# A nanobody against the RimM PRC barrel

The surface this nanobody covers is a largely hydrophobic patch of strands and loops on the PRC barrel domain of ribosome maturation factor RimM from Lactobacillus johnsonii. Every structure and outcome here is a computed prediction, and nothing has been measured.

Target sequence: EGSYYFKDILNCPVYDAETGEKLGVLENIETPGANDIWEIKPEKGKSFWIPNIESVVKKVDLANKRIEVTLLEGL

Starting nanobody: EVKLVESGGGLVQPGGSLRLSCAASGSISNYYFIGWYRQTPGKQRDLVADILSDGSTYYGDSVKGRFTISRDNTKNTVYLQMNSLKPEDTAVYYCYGLTFAGGLYWGQGTQVTVSS

The two are predicted to dock like this:
């Protein structure tokens, strides 16, 4: 399991791992079931949620305040 | 419109069984996971079970071995089979799911009461 404290990664910028595009910031973390889900808030538009799993969350770089994700098909 | 609808709740005696259904209005294959949580007044919500798109299942400790989550893709429905019910299983049971499109959805809840 990734060993990041919620407080350490909230508000970090989130980028698409393939394109490098900034997707938004990590606004919230919820644990409704077996996996945490992360709410990403774009600068414009509606928030969306992603699961915190290895196939989606590719990199969490606390030193550089950078999160890289691969969006699931359908986003 | 994405919608989850629970059914199957009711009153049952201790030791009895119930089967809950969560019907999805769209294709169930659009969900990364669908699961159940329950809410008892005055307590935090409690994880019951999840079923992921790859078929993996997860259960809360208090229900493991007694409850079984499953899905039927042809009916766009997730089931929760609840066996060996106890008074402490009394709660409102909510279906919830996360789509691959990033949408998180809740149902309206269905009451399960386990009482002699």
């Amino acid at each position: 399991e990734g060993s990041y404290y919620f407080k350490d990664i909230l508000n970090c910028p989130v980028y698409d791992a393939e394109t490098g595009e900034k997707l938004g910031v990590l606004e919230n973390i919820e644990t409704p079931g077996a996996n945490d889900i992360w709410e990403i808030k774009p600068e414009k538009g509606k928030s969306f949620w992603i699961p915190n799993i290895e196939s989606v969350v590719k990199k969490v770089d606390l030193a550089n305040k950078r999160i890289e994700v691969t969006l699931l098909e359908g986003l | 419109e994405v919608k989850l609808v629970e059914s199957g709740g009711g009153l049952v005696q201790p030791g009895g069984s119930l089967r809950l259904s969560c019907a999805a209005s769209g294709s169930i294959s659009n969900y990364y996971f669908i699961g159940w949580y329950r809410q008892t007044p005055g307590k935090q919500r409690d994880l019951v079970a999840d079923i992921l798109s790859d078929g993996s299942t997860y259960y809360g400790d208090s229900v493991k071995g007694r409850f079984t989550i499953s899905r039927d893709n042809t009916k766009n429905t997730v089931y929760l089979q609840m066996n060996s019910l106890k008074p402490e299983d009394t709660a409102v049971y909510y279906c919830y799911g996360l789509t691959f499109a990033g949408g998180l959805y809740w149902g309206q809840g269905t009451q399960v009461t386990v009482s002699s």

Numbering runs sequentially along each chain, without an antibody scheme, and residues belong to the binder unless marked as the target's. At the start, CDR1 rests on target Ile37, Pro51 and Ile53, CDR2 meets target Ala34, and CDR3 lies along target Trp49. Each variant makes one or more swaps in the incumbent, the best design so far, and is compared with it.

## The three binding loops

Q: Do Tyr32Phe and Gly102Phe undermine what the incumbent already does well?

A: Yes, they undermine its predicted binding. In the incumbent, Tyr32 in CDR1 lies against target Pro51 and Ile53, while Gly102 in CDR3 makes a backbone-to-backbone hydrogen bond with target Trp49. The variant has no reliable pose, and neither swap can be singled out.

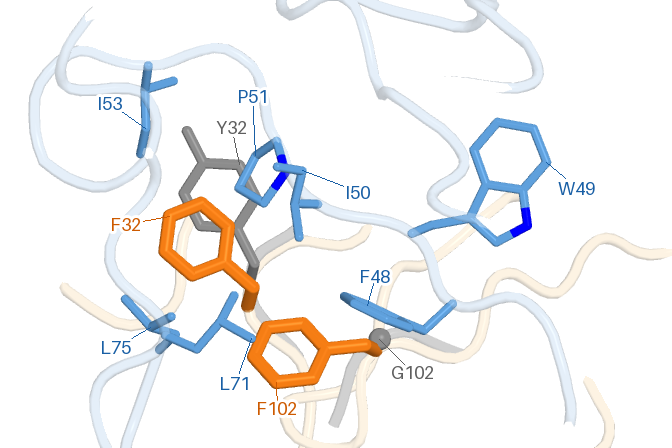
Gly102Phe and Tyr32Phe near target Trp49, Pro51 and Ile53, with old side chains gray, new ones orange and target residues blue. These views use one predicted model apiece and draw its polar contacts as dashes; the text counts only contacts that most of the models share.

Q: Is the variant with Tyr32Phe, Tyr58Phe, Phe100Gln and Gly102Ala affinity-enhancing, affinity-reducing or neutral?

A: About neutral, as predicted, so the incumbent stays. The binder shifts, and Gln100 takes over the backbone bond to target Trp49, which Ala102 only grazes. Phe32 reaches target Ile50, Val56 and Leu72, and Phe58 stays on target Ala34. Losses may offset the gains, including Asp50's hydrogen bond to target Ala34.

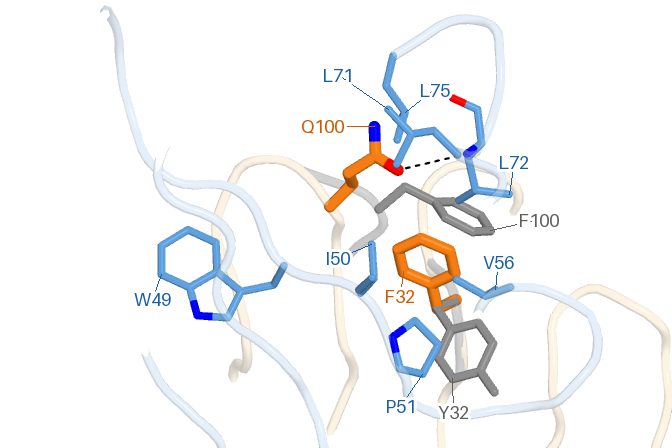
Phe100Gln and Tyr32Phe near target Trp49, Val56 and Leu72, with the old binder laid onto the new pose.

Q: Would you expect Phe33Val, Asp50Gly, Tyr96Thr and Ala101Ile to leave the target more firmly bound?

A: No, less firmly, in the prediction. In the incumbent, Phe33 contacts target Ile37, Asp50 and Tyr96 hydrogen-bond to the target backbone at Ala34 and Pro32, and Ala101 hardly participates. Losing both hydrogen-bonding side chains could be costly, but the variant's placement is too uncertain to tell.

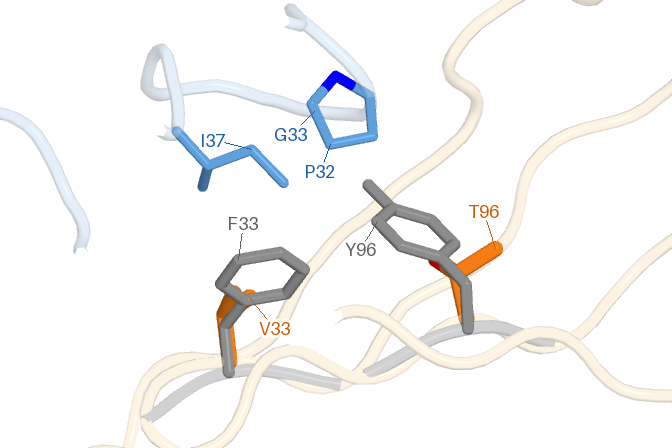
Tyr96Thr and Phe33Val laid onto the earlier pose, near target Pro32, Gly33 and Ile37.

## CDR2 and CDR3

Q: Does Tyr58Asn undermine the incumbent's hold?

A: No, it is predicted to keep pace, though it is not carried forward. Asparagine rests on target Ala34 as tyrosine does, which suggests that this contact needs no aromatic ring.

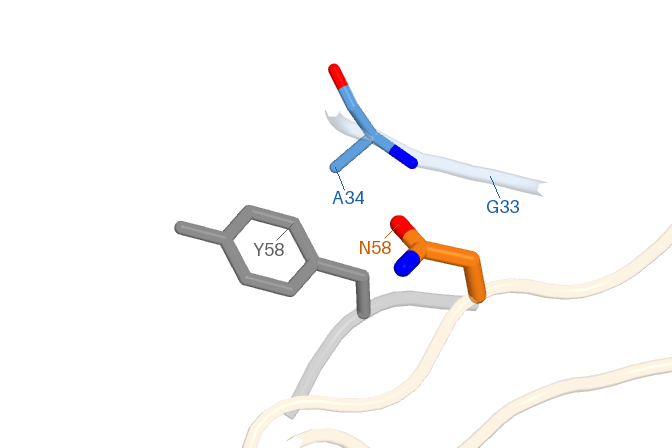
Tyr58Asn beside target Gly33 and Ala34.

Q: How would you classify Gly102Phe alone: enhancing, reducing or neutral?

A: It reduces predicted affinity. Gly102 bonds to target Trp49 through its backbone, and with phenylalanine no dependable pose emerges. A bulky ring may be hard to accommodate in this design while the two backbones stay close.

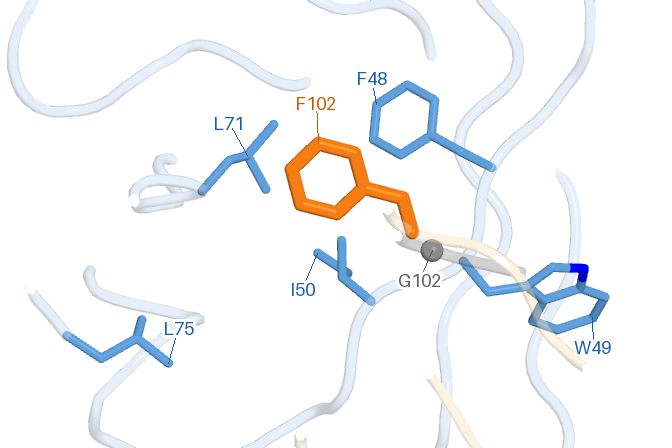
Gly102Phe beside target Phe48, Trp49 and Ile50.

Q: I'm curious: do Asp50Gly and Tyr58His leave the target more firmly bound?

A: No, the computed hold is less firm. Both original residues meet target Ala34, and the variant cannot be placed with confidence. Since position 58 tolerates asparagine, suspicion falls on losing Asp50's hydrogen bond, although histidine is not tested alone.

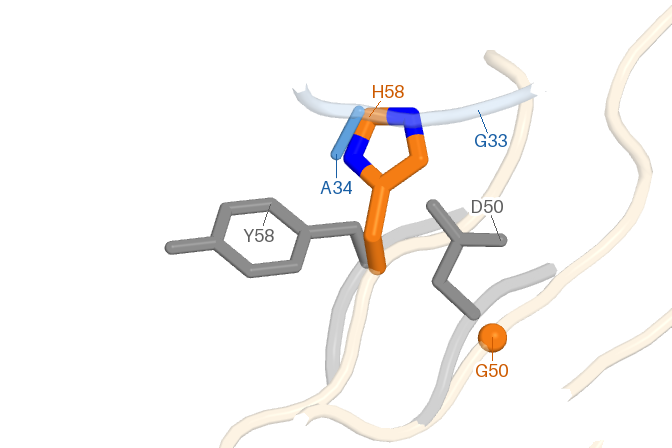
Tyr58His and Asp50Gly laid onto the earlier pose, beside target Gly33 and Ala34.

Q: Does Thr99Ile undermine what the incumbent does well?

A: Yes, predicted binding suffers. Thr99 has no steady contact with the target and the variant's pose is uncertain, so the contacts do not explain this result.

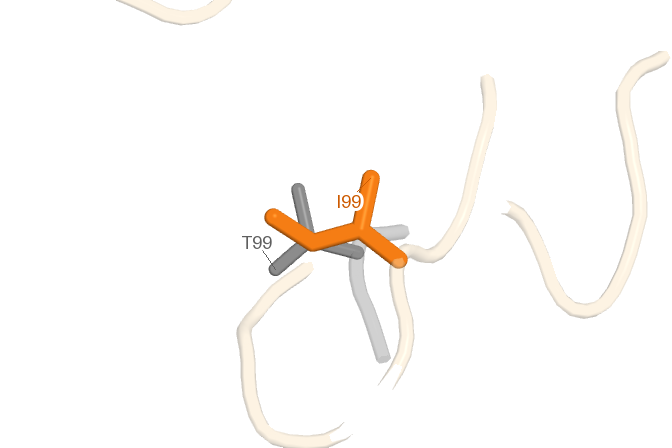
Thr99Ile, with no target residue near enough to be drawn.

Q: Is Gly102Ala by itself enhancing, reducing or neutral?

A: It is modelled as affinity-reducing. Just one added methyl group, at the residue bonded to target Trp49, leaves no trustworthy pose. Glycine's backbone freedom may matter here. The earlier variant containing Ala102 perhaps copes because Gln100 supplies that bond in a shifted pose.

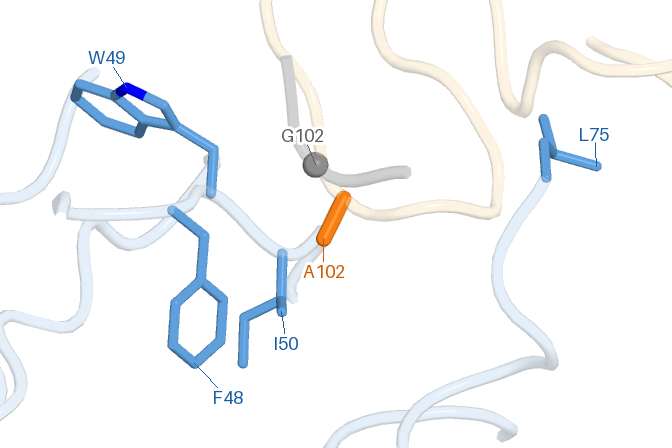
Gly102Ala beside target Phe48, Trp49 and Leu75.

## Around the target's Trp49 strand

Q: Do you think Tyr31Phe, Tyr32Phe, Phe33Ile and Gly102Phe together leave the target more firmly bound?

A: Yes, more firmly by prediction, and this variant becomes the incumbent. Phe32 keeps target Pro51 and Ile53 and adds target Leu72, nonpolar partners that suit a ring without a hydroxyl. Ile33 only brushes target Ile37, where Phe33 sat snugly, and position 31 still makes no steady contact. Phe102 keeps the backbone bond and nestles among target Phe48, Trp49, Ile50, Leu72 and Leu75. Elsewhere, Tyr37 gains target Pro32, Leu98 gains target Ile37, and Leu104 gains target Glu30.

Only Tyr31Phe and Phe33Ile separate this variant from the first, so one or both make the difference. Perhaps a smaller residue at 33 lets its neighbours settle closer.

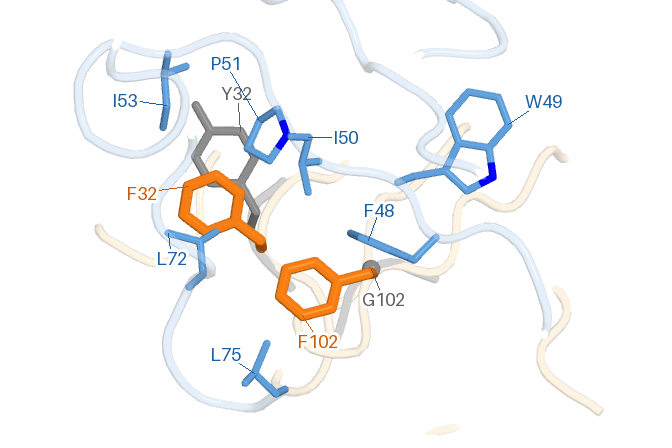
Gly102Phe and Tyr32Phe among target Phe48, Trp49, Pro51, Ile53 and Leu72.

Q: Do Phe102Gly and Leu104Phe undermine this incumbent?

A: No, they build on its predicted binding, and both are carried forward. Gly102 gives up the ring's packing but keeps the bond to target Trp49. Phe104 adds target Pro32 to leucine's contacts, and Phe100 gains target Leu72. Meanwhile Leu98 loses target Ile37, and Trp106 loses target Glu30 and Pro32. This comparison alone cannot say which swap helps.

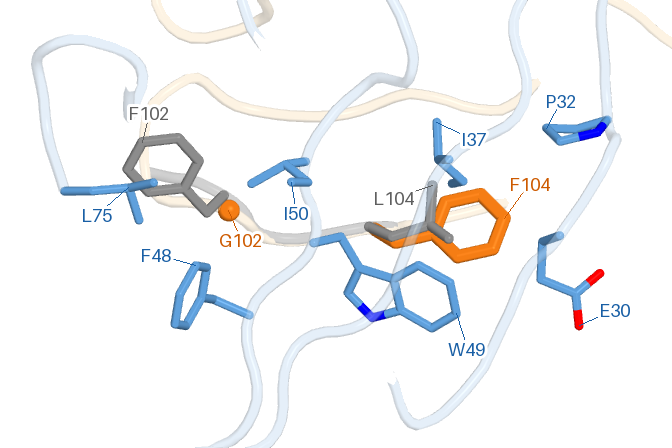
Phe102Gly and Leu104Phe near target Glu30, Pro32, Ile37 and Trp49.

## CDR2 beside the target's Ala34 loop

Q: How would you classify Leu52Pro with Tyr58Asn?

A: Strongly affinity-reducing, in the computation. In the incumbent, Leu52 skims target Asn35 and Tyr58 leans on target Ala34, while the variant has no credible pose. Tyr58Asn is harmless in the starting design, so proline, which restricts the backbone and lacks an amide hydrogen, is the likelier cause.

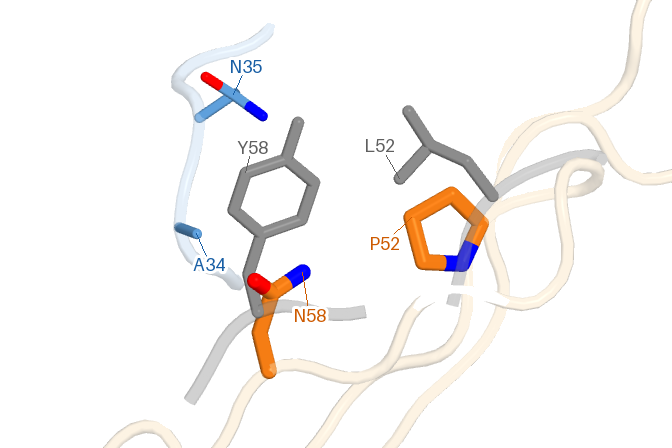
Tyr58Asn and Leu52Pro beside target Ala34 and Asn35.

## CDR3 and its neighbours

Q: Would Phe32Thr and Gly102Pro leave the target more firmly bound?

A: No, far less firmly, as modelled. No pose is reliable, but chemistry suggests two problems. Threonine offers much less surface than Phe32 to target Pro51, Ile53 and Leu72, and proline could distort the backbone that bonds to target Trp49.

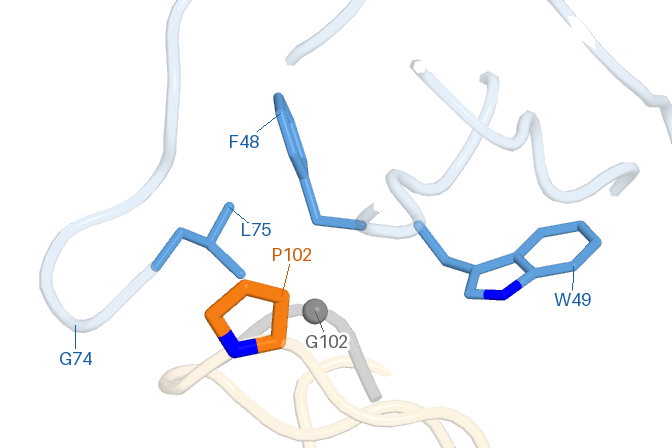
Gly102Pro near target Phe48, Trp49, Gly74 and Leu75.

Q: Does Gly102Phe undermine the incumbent, now that position 104 is phenylalanine?

A: Yes, predicted binding falls sharply. Glycine's bond to target Trp49 gives way to an uncertain pose. Phe102 does fit with the same CDR1 and Leu104, so the rings at 102 and 104 may be incompatible.

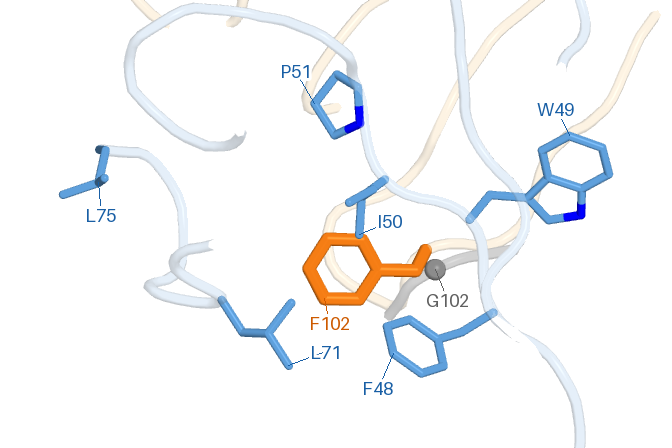
Gly102Phe near target Phe48, Trp49, Ile50 and Pro51.

Q: Is Phe104Leu enhancing, reducing or neutral?

A: It enhances predicted affinity and becomes the incumbent. Leucine gives up target Pro32 but keeps target Glu30, Ile37 and Trp49. Leu98 regains target Ile37, and Trp106 regains target Glu30 and Pro32, probably because the smaller side chain leaves them room. This also points to Phe102Gly as the helpful half of the earlier pair.

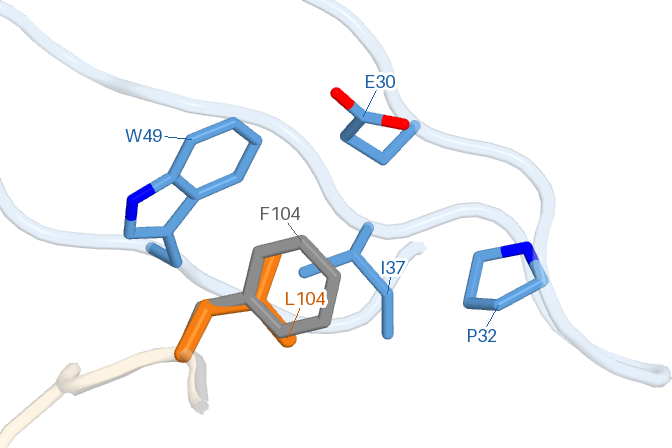
Phe104Leu among target Glu30, Pro32, Ile37 and Trp49.

Q: I'd welcome your view: do Asp50Asn and Phe100Leu make the hold firmer?

A: No, the predicted hold is far weaker. In the incumbent, Asp50 bonds to the backbone of target Ala34, and Phe100 lightly touches target Leu72 through Leu75. Asparagine is generally a weaker hydrogen-bond acceptor than aspartate, but with two swaps and no secure pose, the cause stays open.

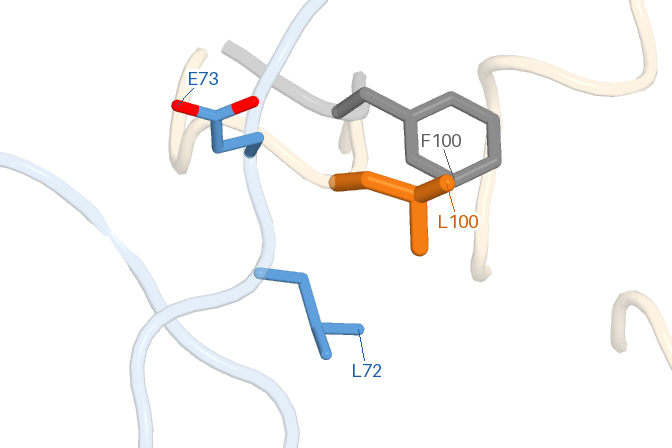
Phe100Leu beside target Leu72 and Glu73.

## Packing around the target's Pro51 and Ile37

Q: Does Phe32Lys undermine what the incumbent does well?

A: Yes, it severely undermines modelled binding. Phe32 lies among target Pro51, Ile53 and Leu72, and the lysine variant finds no convincing pose. Those nonpolar residues presumably offer nothing to compensate for burying a charge.

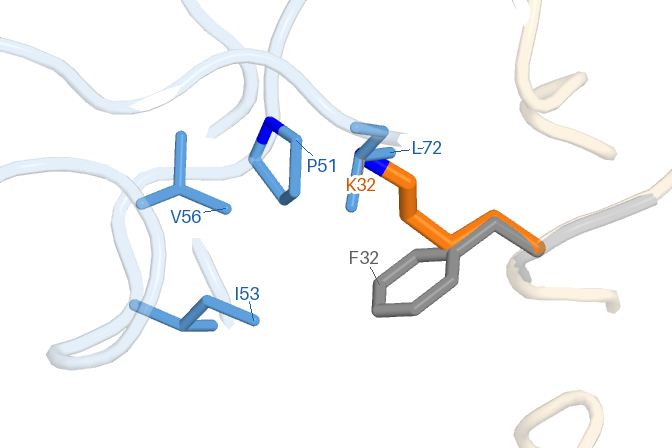
Phe32Lys laid onto the earlier pose, near target Pro51, Ile53, Val56 and Leu72.

Q: Where would you place Tyr58Phe with Leu98Val: enhancing, reducing or neutral?

A: They greatly reduce predicted affinity. Phe58 still meets target Ala34, while the shorter Val98 keeps target Ile37 and Trp49 but loses target Pro51. Phe32 trades target Ile53 for Ile50, Leu104 loses target Glu30, and Asp50 gains contacts with target Ala34 and Asn35. Lost reach at 98 is a plausible cause, though it is not isolated.

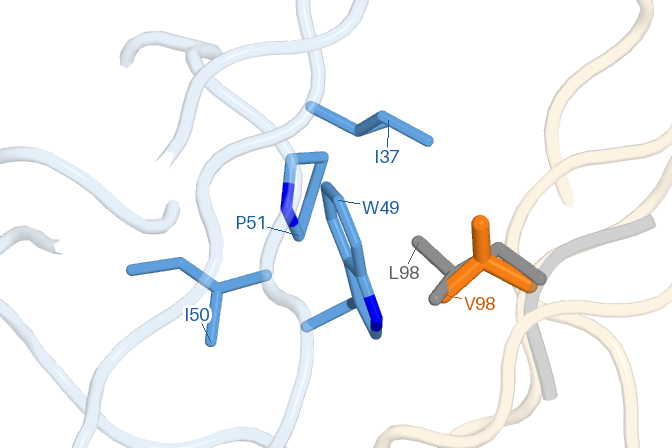
Leu98Val among target Ile37, Trp49, Ile50 and Pro51.

Q: Do you expect Ile33Gly to leave the target more firmly bound?

A: No, far less firmly, by prediction. Ile33 only grazes target Ile37 and Pro51, and glycine makes no steady contact. So small a loss hardly explains the result. Isoleucine may also brace CDR1, which glycine would loosen.

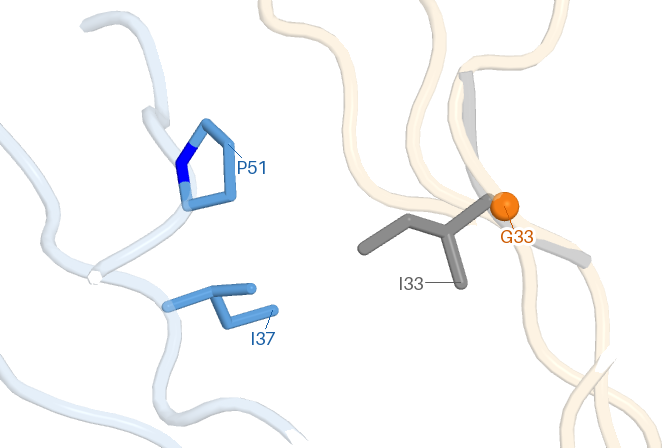
Ile33Gly near target Ile37 and Pro51.

Q: Does Leu104Tyr undermine the incumbent's hold?

A: Yes, the predicted loss is large. Like phenylalanine, tyrosine adds target Pro32 while Trp106 loses target Glu30 and Pro32. Leu98 trades target Ile37 for Ile50. A ring again seems to crowd its neighbours, and burying the hydroxyl may cost more.

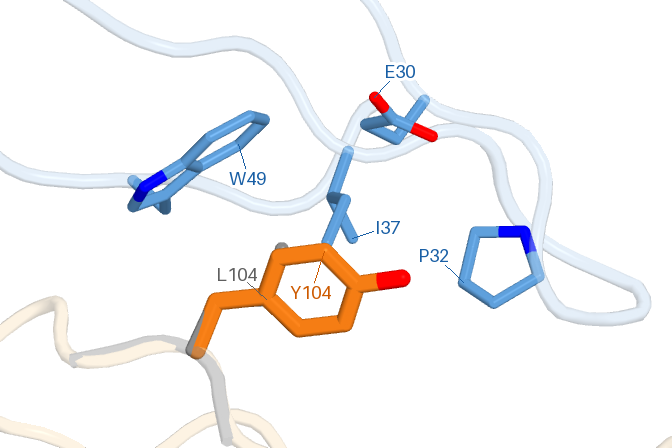
Leu104Tyr among target Glu30, Pro32, Ile37 and Trp49.

## The whole interface

The best design overall is the Phe104Leu variant: EVKLVESGGGLVQPGGSLRLSCAASGSISNFFIIGWYRQTPGKQRDLVADILSDGSTYYGDSVKGRFTISRDNTKNTVYLQMNSLKPEDTAVYYCYGLTFAGGLYWGQGTQVTVSS

Its predicted binding is far better than the start's, and its modelled interface is moderately confident. With positions 102 and 104 restored, it differs from the start only by Tyr31Phe, Tyr32Phe and Phe33Ile, which share the credit as a group.

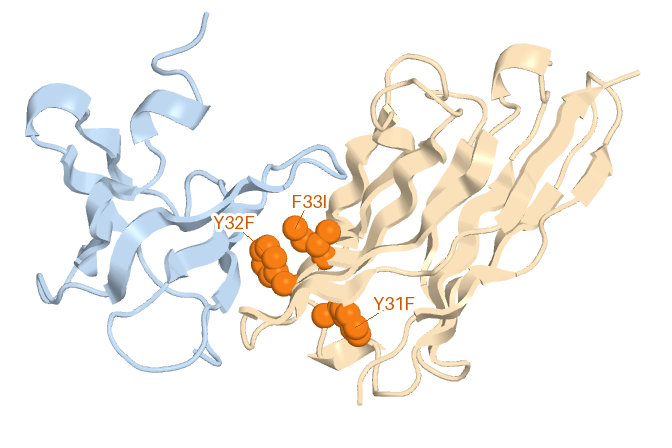
The final complex, with the target pale blue, the binder pale orange and side chains that differ from the start as orange spheres.

What, then, does this target want? The predictions favor nonpolar side chains of well-matched size: phenylalanine at 32 against target Pro51, Ile53 and Leu72, isoleucine beside it at 33, and leucines at 98 and 104 over target Ile37 and Trp49. They prefer glycine at 102 for the backbone bond to target Trp49, even though phenylalanine can make more contacts there.

Along the target's Glu30 to Ala34 stretch, the favored design keeps Arg45's salt bridge, Asp50's hydrogen bond, and packing from Tyr37, Leu47, Tyr96 and Trp106, while position 58 appears more forgiving. The predictions argue against lysine at 32, glycine at 33, isoleucine at 99 and aromatic rings at 104. Less certainly, since these swaps come only in combinations, they also disfavor replacing Asp50, shortening Leu98, or placing proline at 52 or 102.